How does a small protein hold on to a surface that is already comfortable in water? The target here, an HTH hxlR-type domain-containing protein from Streptomyces, presents a site that mixes long, charged side chains with aromatic rings. A binder must make up for the water it displaces there. All structures and outcomes below are computed, not measured.

Target sequence: MEDQSKHRDPEAMAHCPVALSLDVVGTRSTLIIVREAFFGTRRFGDFAERVGIGEAATAARLKDLVASGLMEKVPYQEPGQRKRYEYQLTDKGLGLFHAIMSLRDWGETWLSGSRVTPWRFAHRDCGAEVHTVARCTAGHDVHLDEFTAVRQTERPTAAPDTHN

Starting 76-residue minibinder: SEEEFLKNFKKLFKKFGGSGQKAEAYLIKELGYSEEQVDEMEKKAYEKWLKKNPDSLADLSDFLDGHPNYITYIQQ

Co-folded model of the target and the binder:
């Protein structure tokens, strides 16, 4: 792969989308909380118990996730009980599901050795394993040796067969 | 009174298998306490807890969810 770093301004790269993402979810406990929310964890007490970082850290991470717009606090009331509040992923937070899936797969492949890992994604209807793939907007599966980095001065247009 | 509230909550908390929410609902529905009376007890417990945990960013709702038997902070 040819070195692309000669043409990048370091100050501009501080705002690259990867760096921006890490500013929000680059702490281990923050991303583990997001993972728990994908599994349906919603209550503060359950987050604190299941993530294992203590109540103070859990509160700080959930507050940051709400402030960043990845989660929101919503009212919750079961029949015969007083109203309480729970945390839910927003659409912005739900947008991380591909990243969670990719991290799971990478960690299983390279870090787990021969251990059976505790969970995987499956398609609800057919039961087959679900994994991420890279696909260009023209519909091709794209492997690592087929990528190129392109300097961006404006947002790309839609796929070639789509016009507006 | 506060003492009567605490006695009733403690009994109901045990009766409902460790649910503060069910205990509170019963206090209001069956024992005639107002929502405001329960709210004031929740806030009192939270304020006492926060005094001992001043760096916590947990709000009242987080506190209640993590400490379903919150009256223990009033009794200490």
């Amino acid at each position: 792969m040819e070195d692309q770093s000669k043409h990048r301004d370091p100050e501009a790269m501080a705002h690259c989308p990867v760096a921006l993402s890490l500013d929000v979810v680059g702490t281990r406990s923050t991303l583990i909380i997001v993972r728990e929310a994908f599994f349906g964890t919603r209550r503060f007490g359950d987050f604190a118990e299941r993530v294992g970082i203590g109540e103070a850290a859990t509160a700080a991470r959930l507050k940051d996730l709400v402030a960043s717009g990845l989660m929101e606090k919503v009212p919750y009331q079961e029949p015969g009980q007083r109203k309480r509040y729970e945390y839910q992923l927003t659409d912005k937070g739900l947008g991380l599901f591909h990243a969670i899936m990719s991290l799971r797969d990478w960690g299983e492949t390279w870090l787990s050795g021969s251990r059976v890992t505790p969970w995987r994604f499956a398609h609800r209807d057919c039961g087959a394993e679900v994994h991420t793939v890279a696909r260009c907007t023209a519909g091709h599966d794209v492997h690592l040796d087929e990528f190129t980095a392109v300097r961006q001065t404006e947002r790309p247009t839609a796929a070639p067969d789509t016009h507006n | 009174s506060e003492e009567e509230f605490l006695k009733n909550f403690k009994k109901l908390f045990k009766k409902f298998g460790g649910s503060g929410q069910k205990a509170e609902a019963y206090l209001i529905k069956e024992l005639g306490y107002s929502e405001e009376q329960v709210d004031e007890m929740e806030k009192k417990a939270y304020e006492k807890w926060l005094k001992k945990n001043p760096d916590s960013l947990a709000d009242l709702s987080d506190f209640l969810d993590g400490h379903p038997n919150y009256i223990t902070y009033i009794q200490q």

Every edit is made to the binder, and each variant is compared with the template, the best design so far.

## Variant 1

Problem: Binder Ile28 rests against target Arg82, and Leu64 against target Arg84. With Ile28 to Trp and Leu64 to Gln, is binding tighter or looser?

Solution: Much looser, by prediction, so the template stays. No reliable bound arrangement emerges, leaving the cause unclear.

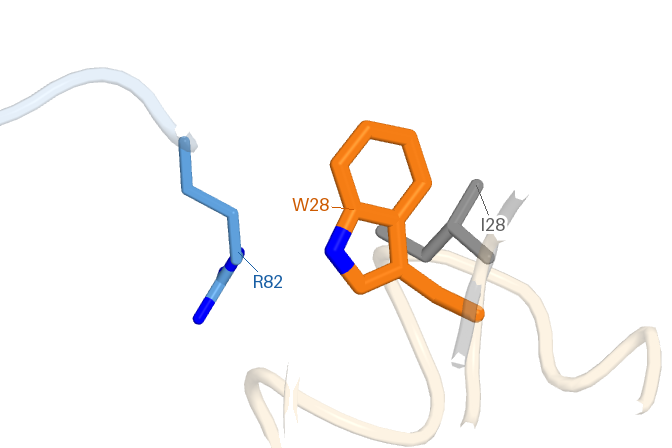
Ile28 to Trp near target Arg82, with the old side chain gray, the new one orange and target residues blue. These views use one predicted model apiece and draw its polar contacts as dashes; the text counts only contacts that most of the models share.

## Variant 2

Problem: Binder Leu57, in a loop, touches target Ala60 and Lys63, while Leu64 touches Arg84. Do Leu57 to Glu and Leu64 to Trp strengthen or weaken the complex?

Solution: They are predicted to weaken it and are dropped. Again the binder's placement is uncertain. Both variants so far replace Leu64, but neither tests it alone.

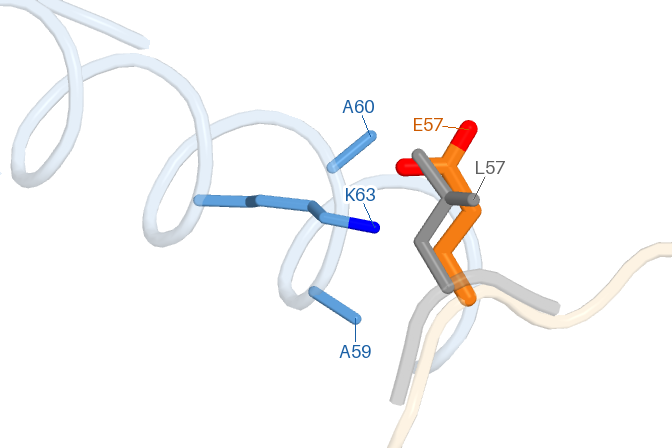
Leu57 to Glu near target Ala59, Ala60 and Lys63.

## Variant 3

Problem: Binder Gln21 hydrogen-bonds to target Arg43 and the Arg82 backbone, and lies against Arg84. Leu57 touches Ala60 and Lys63. Do Gln21 to Asp and Leu57 to Asp make a better or worse binder?

Solution: A better one, as modelled, and both edits enter the template. Asp21 forms salt bridges with target Arg43 and Arg84. Asp57 pairs with Lys63 and touches Ala59 and Ala60. Matching these positive charges probably outweighs the loss of binder Leu64's contact with Arg84.

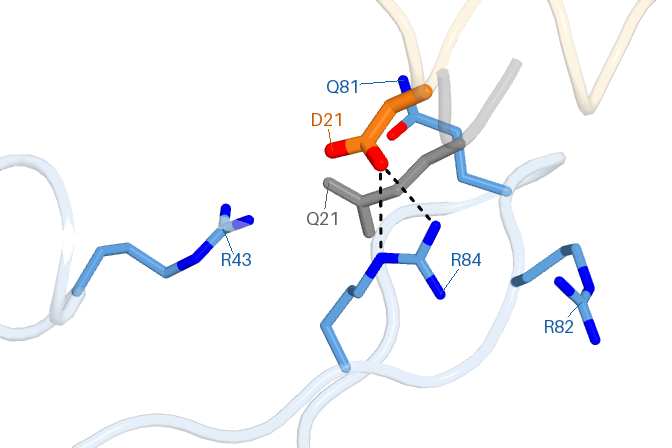
Gln21 to Asp near target Arg43, Arg82 and Arg84.

## Variant 4

Problem: Binder Glu24 bridges target Arg82 and Arg84. Asp62 pairs with target Lys73, hydrogen-bonds to Tyr87 and touches Phe44. Would Glu24 to Asp and Asp62 to Ile hurt the grip?

Solution: Yes, severely, by prediction, and both are discarded. No dependable complex emerges, though isoleucine cannot supply the charge or hydrogen bond of Asp62.

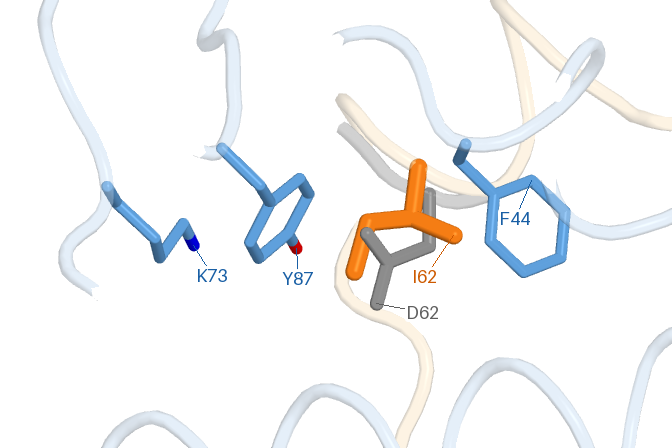
Asp62 to Ile near target Phe44, Lys73 and Tyr87.

## Variant 5

Problem: Binder Glu24 reaches target Arg82 and Arg84, and Glu35 also pairs with Arg82. How do Glu24 to Asp and Glu35 to Tyr affect complex formation?

Solution: It is predicted to be strongly disfavoured, so the template stands. The shorter Asp24 reaches only Arg84, and Tyr35 merely leans on Arg82. Losing two salt bridges to that arginine is the likely cost.

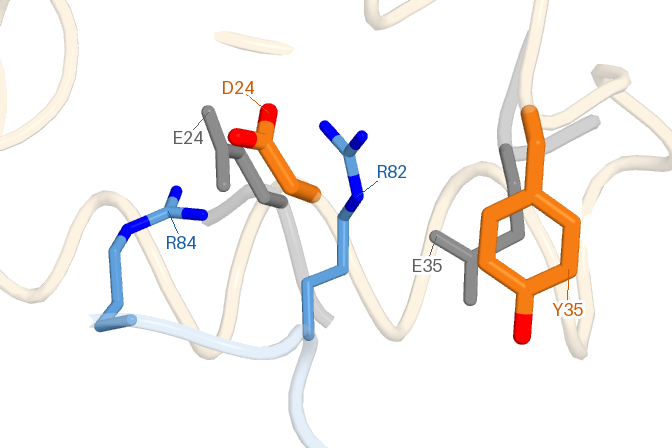
Glu24 to Asp and Glu35 to Tyr near target Arg82 and Arg84.

## Variant 6

Problem: Beside the arginine-bridging Glu24, binder Ala25 grazes target Gly80. Do Glu24 to Ala and Ala25 to Lys tighten or loosen binding?

Solution: Predicted binding is looser, and neither is kept. Ala24 gives up both salt bridges, while Lys25 adds positive charge without a useful contact. Either could contribute.

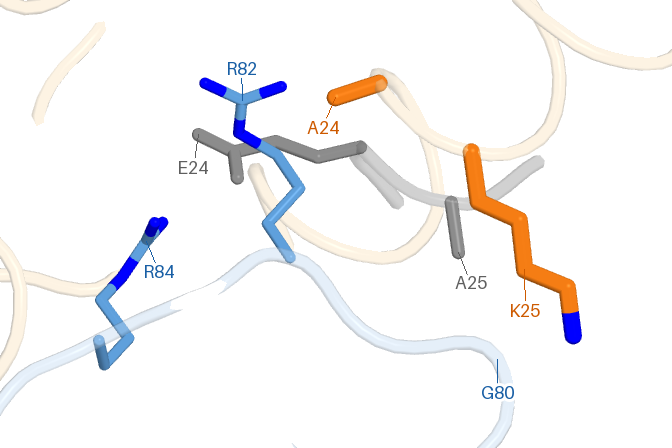
Glu24 to Ala and Ala25 to Lys near target Gly80, Arg82 and Arg84.

## Variant 7

Problem: Binder Glu35 and Asp39, on the third helix, both pair with target Arg82. Do Glu35 to Lys and Asp39 to Glu strengthen or weaken the complex?

Solution: They weaken the modelled complex greatly and are dropped. Glu39 keeps its salt bridge, but Lys35 only brushes target Gln77 and Gln81, and binder Glu24 and Ile28 lose Arg82. The charge reversal may disrupt the whole group around that arginine.

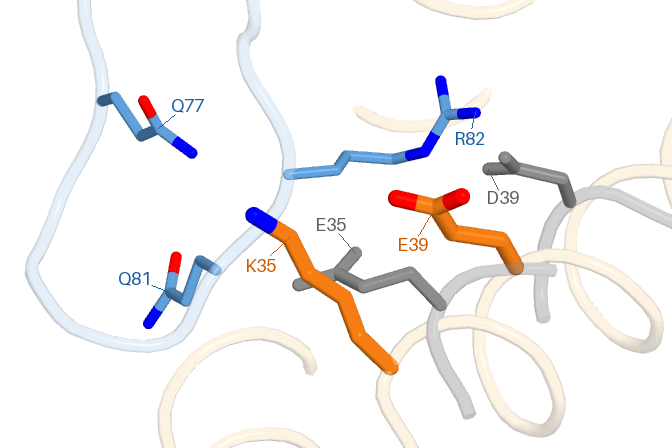
Glu35 to Lys and Asp39 to Glu near target Gln77, Gln81 and Arg82.

## Variant 8

Problem: Binder Val38 touches target Arg82, while Asp65 pairs with target Arg43 and touches Phe44. Is the binder better or worse with Val38 to Ile and Asp65 to Ser?

Solution: Better, by prediction, and both edits carry forward. Ile38 still lies against Arg82. Ser65 forgoes the salt bridge and hydrogen-bonds to the backbone of target Phe44 and Gly45. A small hydroxyl may suit this spot, or the larger side chain at 38 may fit more snugly.

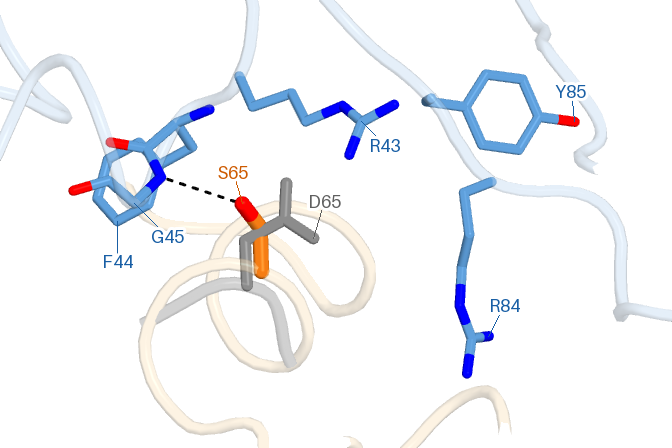
Asp65 to Ser near target Arg43, Phe44 and Gly45.

## Variant 9

Problem: Binder Glu42 bridges target Arg82 and Arg84, and Asp59 pairs with target Lys73. Would Glu42 to Asp and Asp59 to Pro harm binding?

Solution: Yes, a large loss is predicted, and the template stays. With no trustworthy placement, the reasons are conjecture: Asp42 has less reach, and proline removes a charge while stiffening the loop.

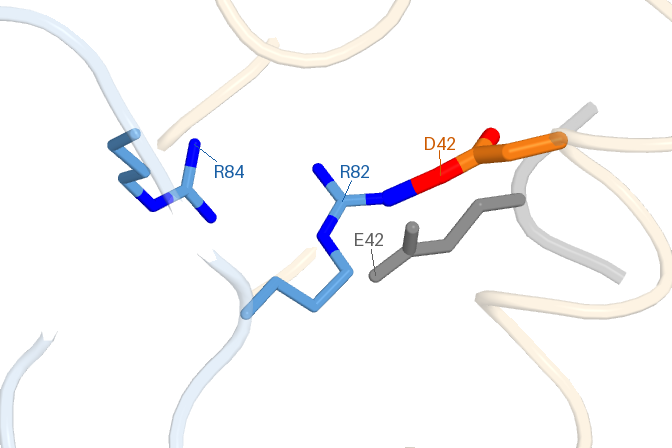
Glu42 to Asp near target Arg82 and Arg84.

## Variant 10

Problem: Binder Ile38 touches target Arg82, while Gly66, in the fourth helix, skims target Phe44, Gly45 and Glu55. What do Ile38 to Leu and Gly66 to Ala do to complex formation?

Solution: They are predicted to favour it, and both join the template. Leu38 keeps the Arg82 contact, and the Ala66 methyl settles against Phe44. Besides this added packing, both new residues tend to favour helices, which may help.

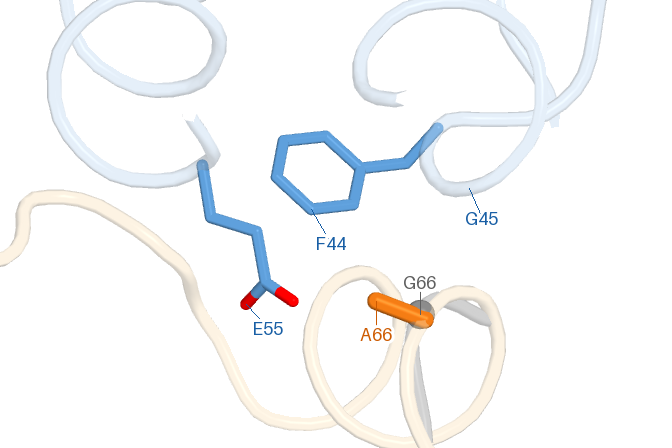
Gly66 to Ala near target Phe44, Gly45 and Glu55.

## Variant 11

Problem: Binder Ala58 grazes target Phe44 and Ala59, and Asp62 engages target Phe44, Lys73 and Tyr87. Is binding tighter or looser with Ala58 to Thr and Asp62 to Glu?

Solution: Far looser, as computed, so both are discarded. Thr58 meets Phe44, and Glu62 keeps Phe44 and Tyr87 but misses Lys73. Binder Asp57 also loses target Ala60 and Lys63, suggesting that the added bulk displaces its loop.

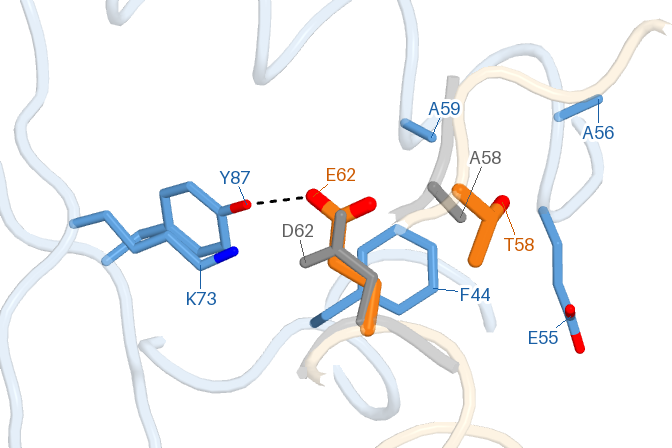
Ala58 to Thr and Asp62 to Glu near target Phe44, Ala59, Lys73 and Tyr87.

## Variant 12

Problem: In this template, binder Asp21 pairs with target Arg84, and Ile28 touches Arg82. Do Asp21 to Asn and Ile28 to Phe strengthen or weaken the complex?

Solution: Neither; predicted binding is comparable, and the template stays. Asn21 hydrogen-bonds to Arg84, while Phe28 finds no lasting contact. Both positions appear to allow some latitude, unless the effects cancel.

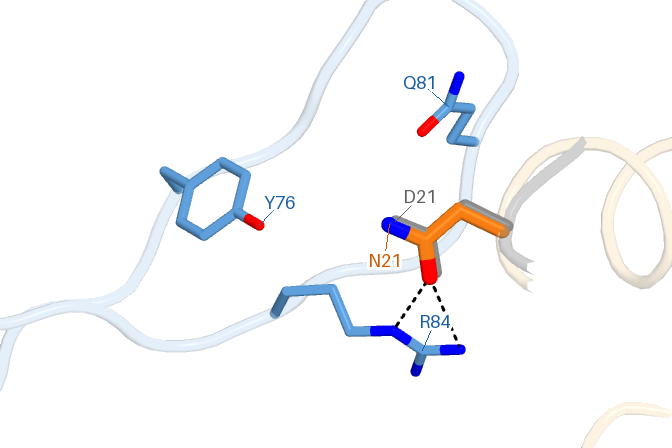
Asp21 to Asn near target Tyr76, Gln81 and Arg84.

## Variant 13

Problem: Binder Ala58 skims target Phe44 and Ala59, and Ser65 hydrogen-bonds to the Phe44 and Gly45 backbone. Do Ala58 to Val and Ser65 to Tyr give a better or worse binder?

Solution: A worse one, by prediction, and neither is retained. Val58 packs against both neighbours, but Tyr65 lies against target Arg43 and Arg84 without the backbone bonds. The extra packing apparently does not compensate.

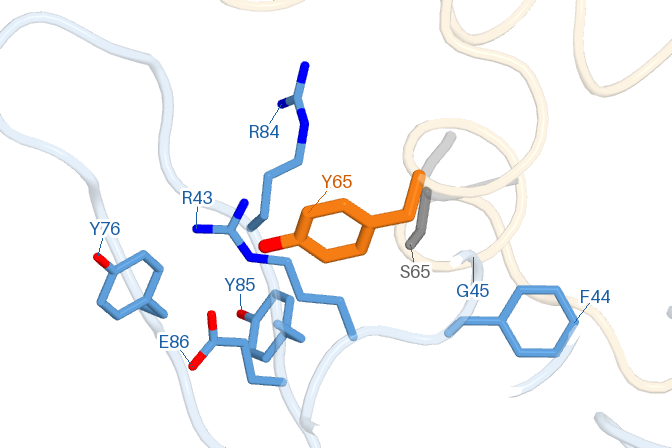
Ser65 to Tyr near target Arg43, Phe44, Gly45 and Arg84.

## Variant 14

Problem: Binder Glu24 and Asp39 both pair with target Arg82, and Glu24 with Arg84 too. Would Glu24 to Ala and Asp39 to Leu hurt the grip?

Solution: Yes, predicted binding falls sharply, so the template stands. Both replacements scarcely reach Arg82, and binder Ala25 loses target Gln81. Stripping two acids probably leaves this target loop poorly held.

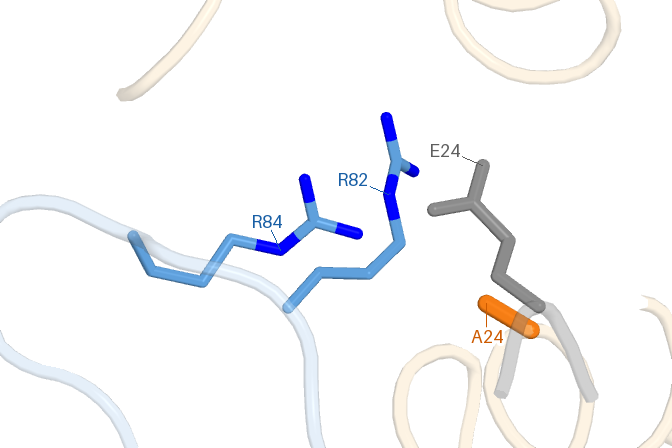
Glu24 to Ala near target Arg82 and Arg84.

## Variant 15

Problem: Binder Leu38 touches target Arg82, and Asp59 pairs with target Lys73. How does complex formation respond to Leu38 to Phe and Asp59 to Ser?

Solution: It is predicted to be disfavoured, and both are dropped. Phe38 still touches Arg82, while Ser59 offers Lys73 only a neutral hydrogen bond. The lost charge may matter, as may the ring's bulk.

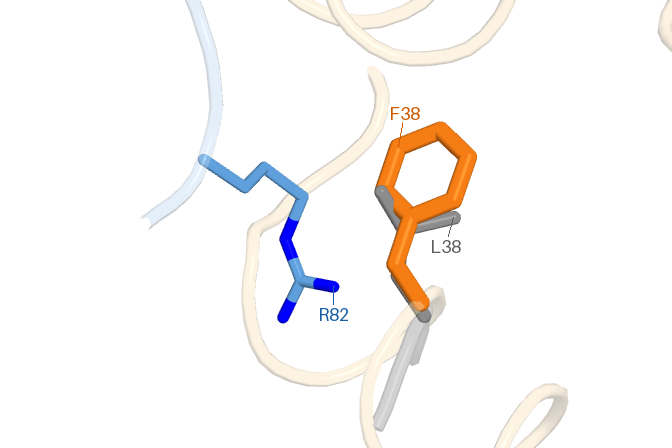
Leu38 to Phe near target Arg82.

## Variant 16

Problem: Binder Ala25 rests on target Gln81, and Glu35 holds Arg82 by a salt bridge and a backbone hydrogen bond. Do Ala25 to Gln and Glu35 to Ser tighten or loosen binding?

Solution: They loosen it in the model, and the template stays. Gln25 hydrogen-bonds to the target Gly80 backbone, while Ser35 keeps only the backbone bond to Arg82. The missing salt bridge is a likely cause, as in the other variants replacing Glu35.

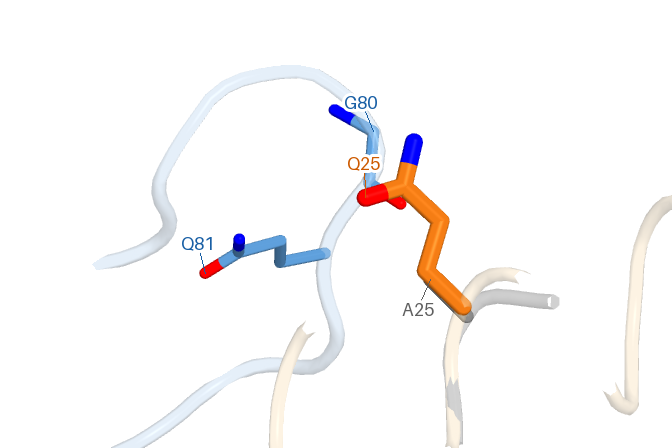
Ala25 to Gln near target Gly80 and Gln81.

## What the target wants

The best design is variant 10, predicted to bind far better than the start. It carries Gln21 to Asp, Val38 to Leu, Leu57 to Asp, Asp65 to Ser and Gly66 to Ala.

Final sequence: SEEEFLKNFKKLFKKFGGSGDKAEAYLIKELGYSEEQLDEMEKKAYEKWLKKNPDSDADLSDFLSAHPNYITYIQQ

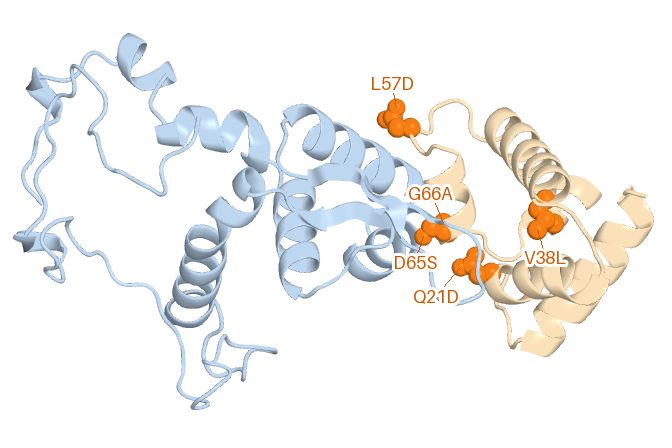
The final complex, with the target pale blue, the binder pale orange and side chains that differ from the start as orange spheres.

The predictions favour a cluster of acids around target Arg82: binder Glu24, Glu35, Asp39 and Glu42, with Glu24 and Glu42 also reaching Arg84. Ile28 and Leu38 add aliphatic packing against Arg82. Asp21 meets Arg84, though a neutral amide there appears tolerable.

Across the rest of the site, they favour short acids: binder Asp57 for target Lys63, and Asp59 and Asp62 for Lys73, with Asp62 also bonding to Tyr87. Near target Phe44, small residues fare best, with Ser65 bonding to the backbone and Ala66 touching the ring.

Because the edits come in pairs, individual effects remain inferences. Still, the predictions argue against removing or reversing the charges around Arg82, shortening Glu24 or Glu42, lengthening Asp62, and adding bulk at binder positions 58 and 65.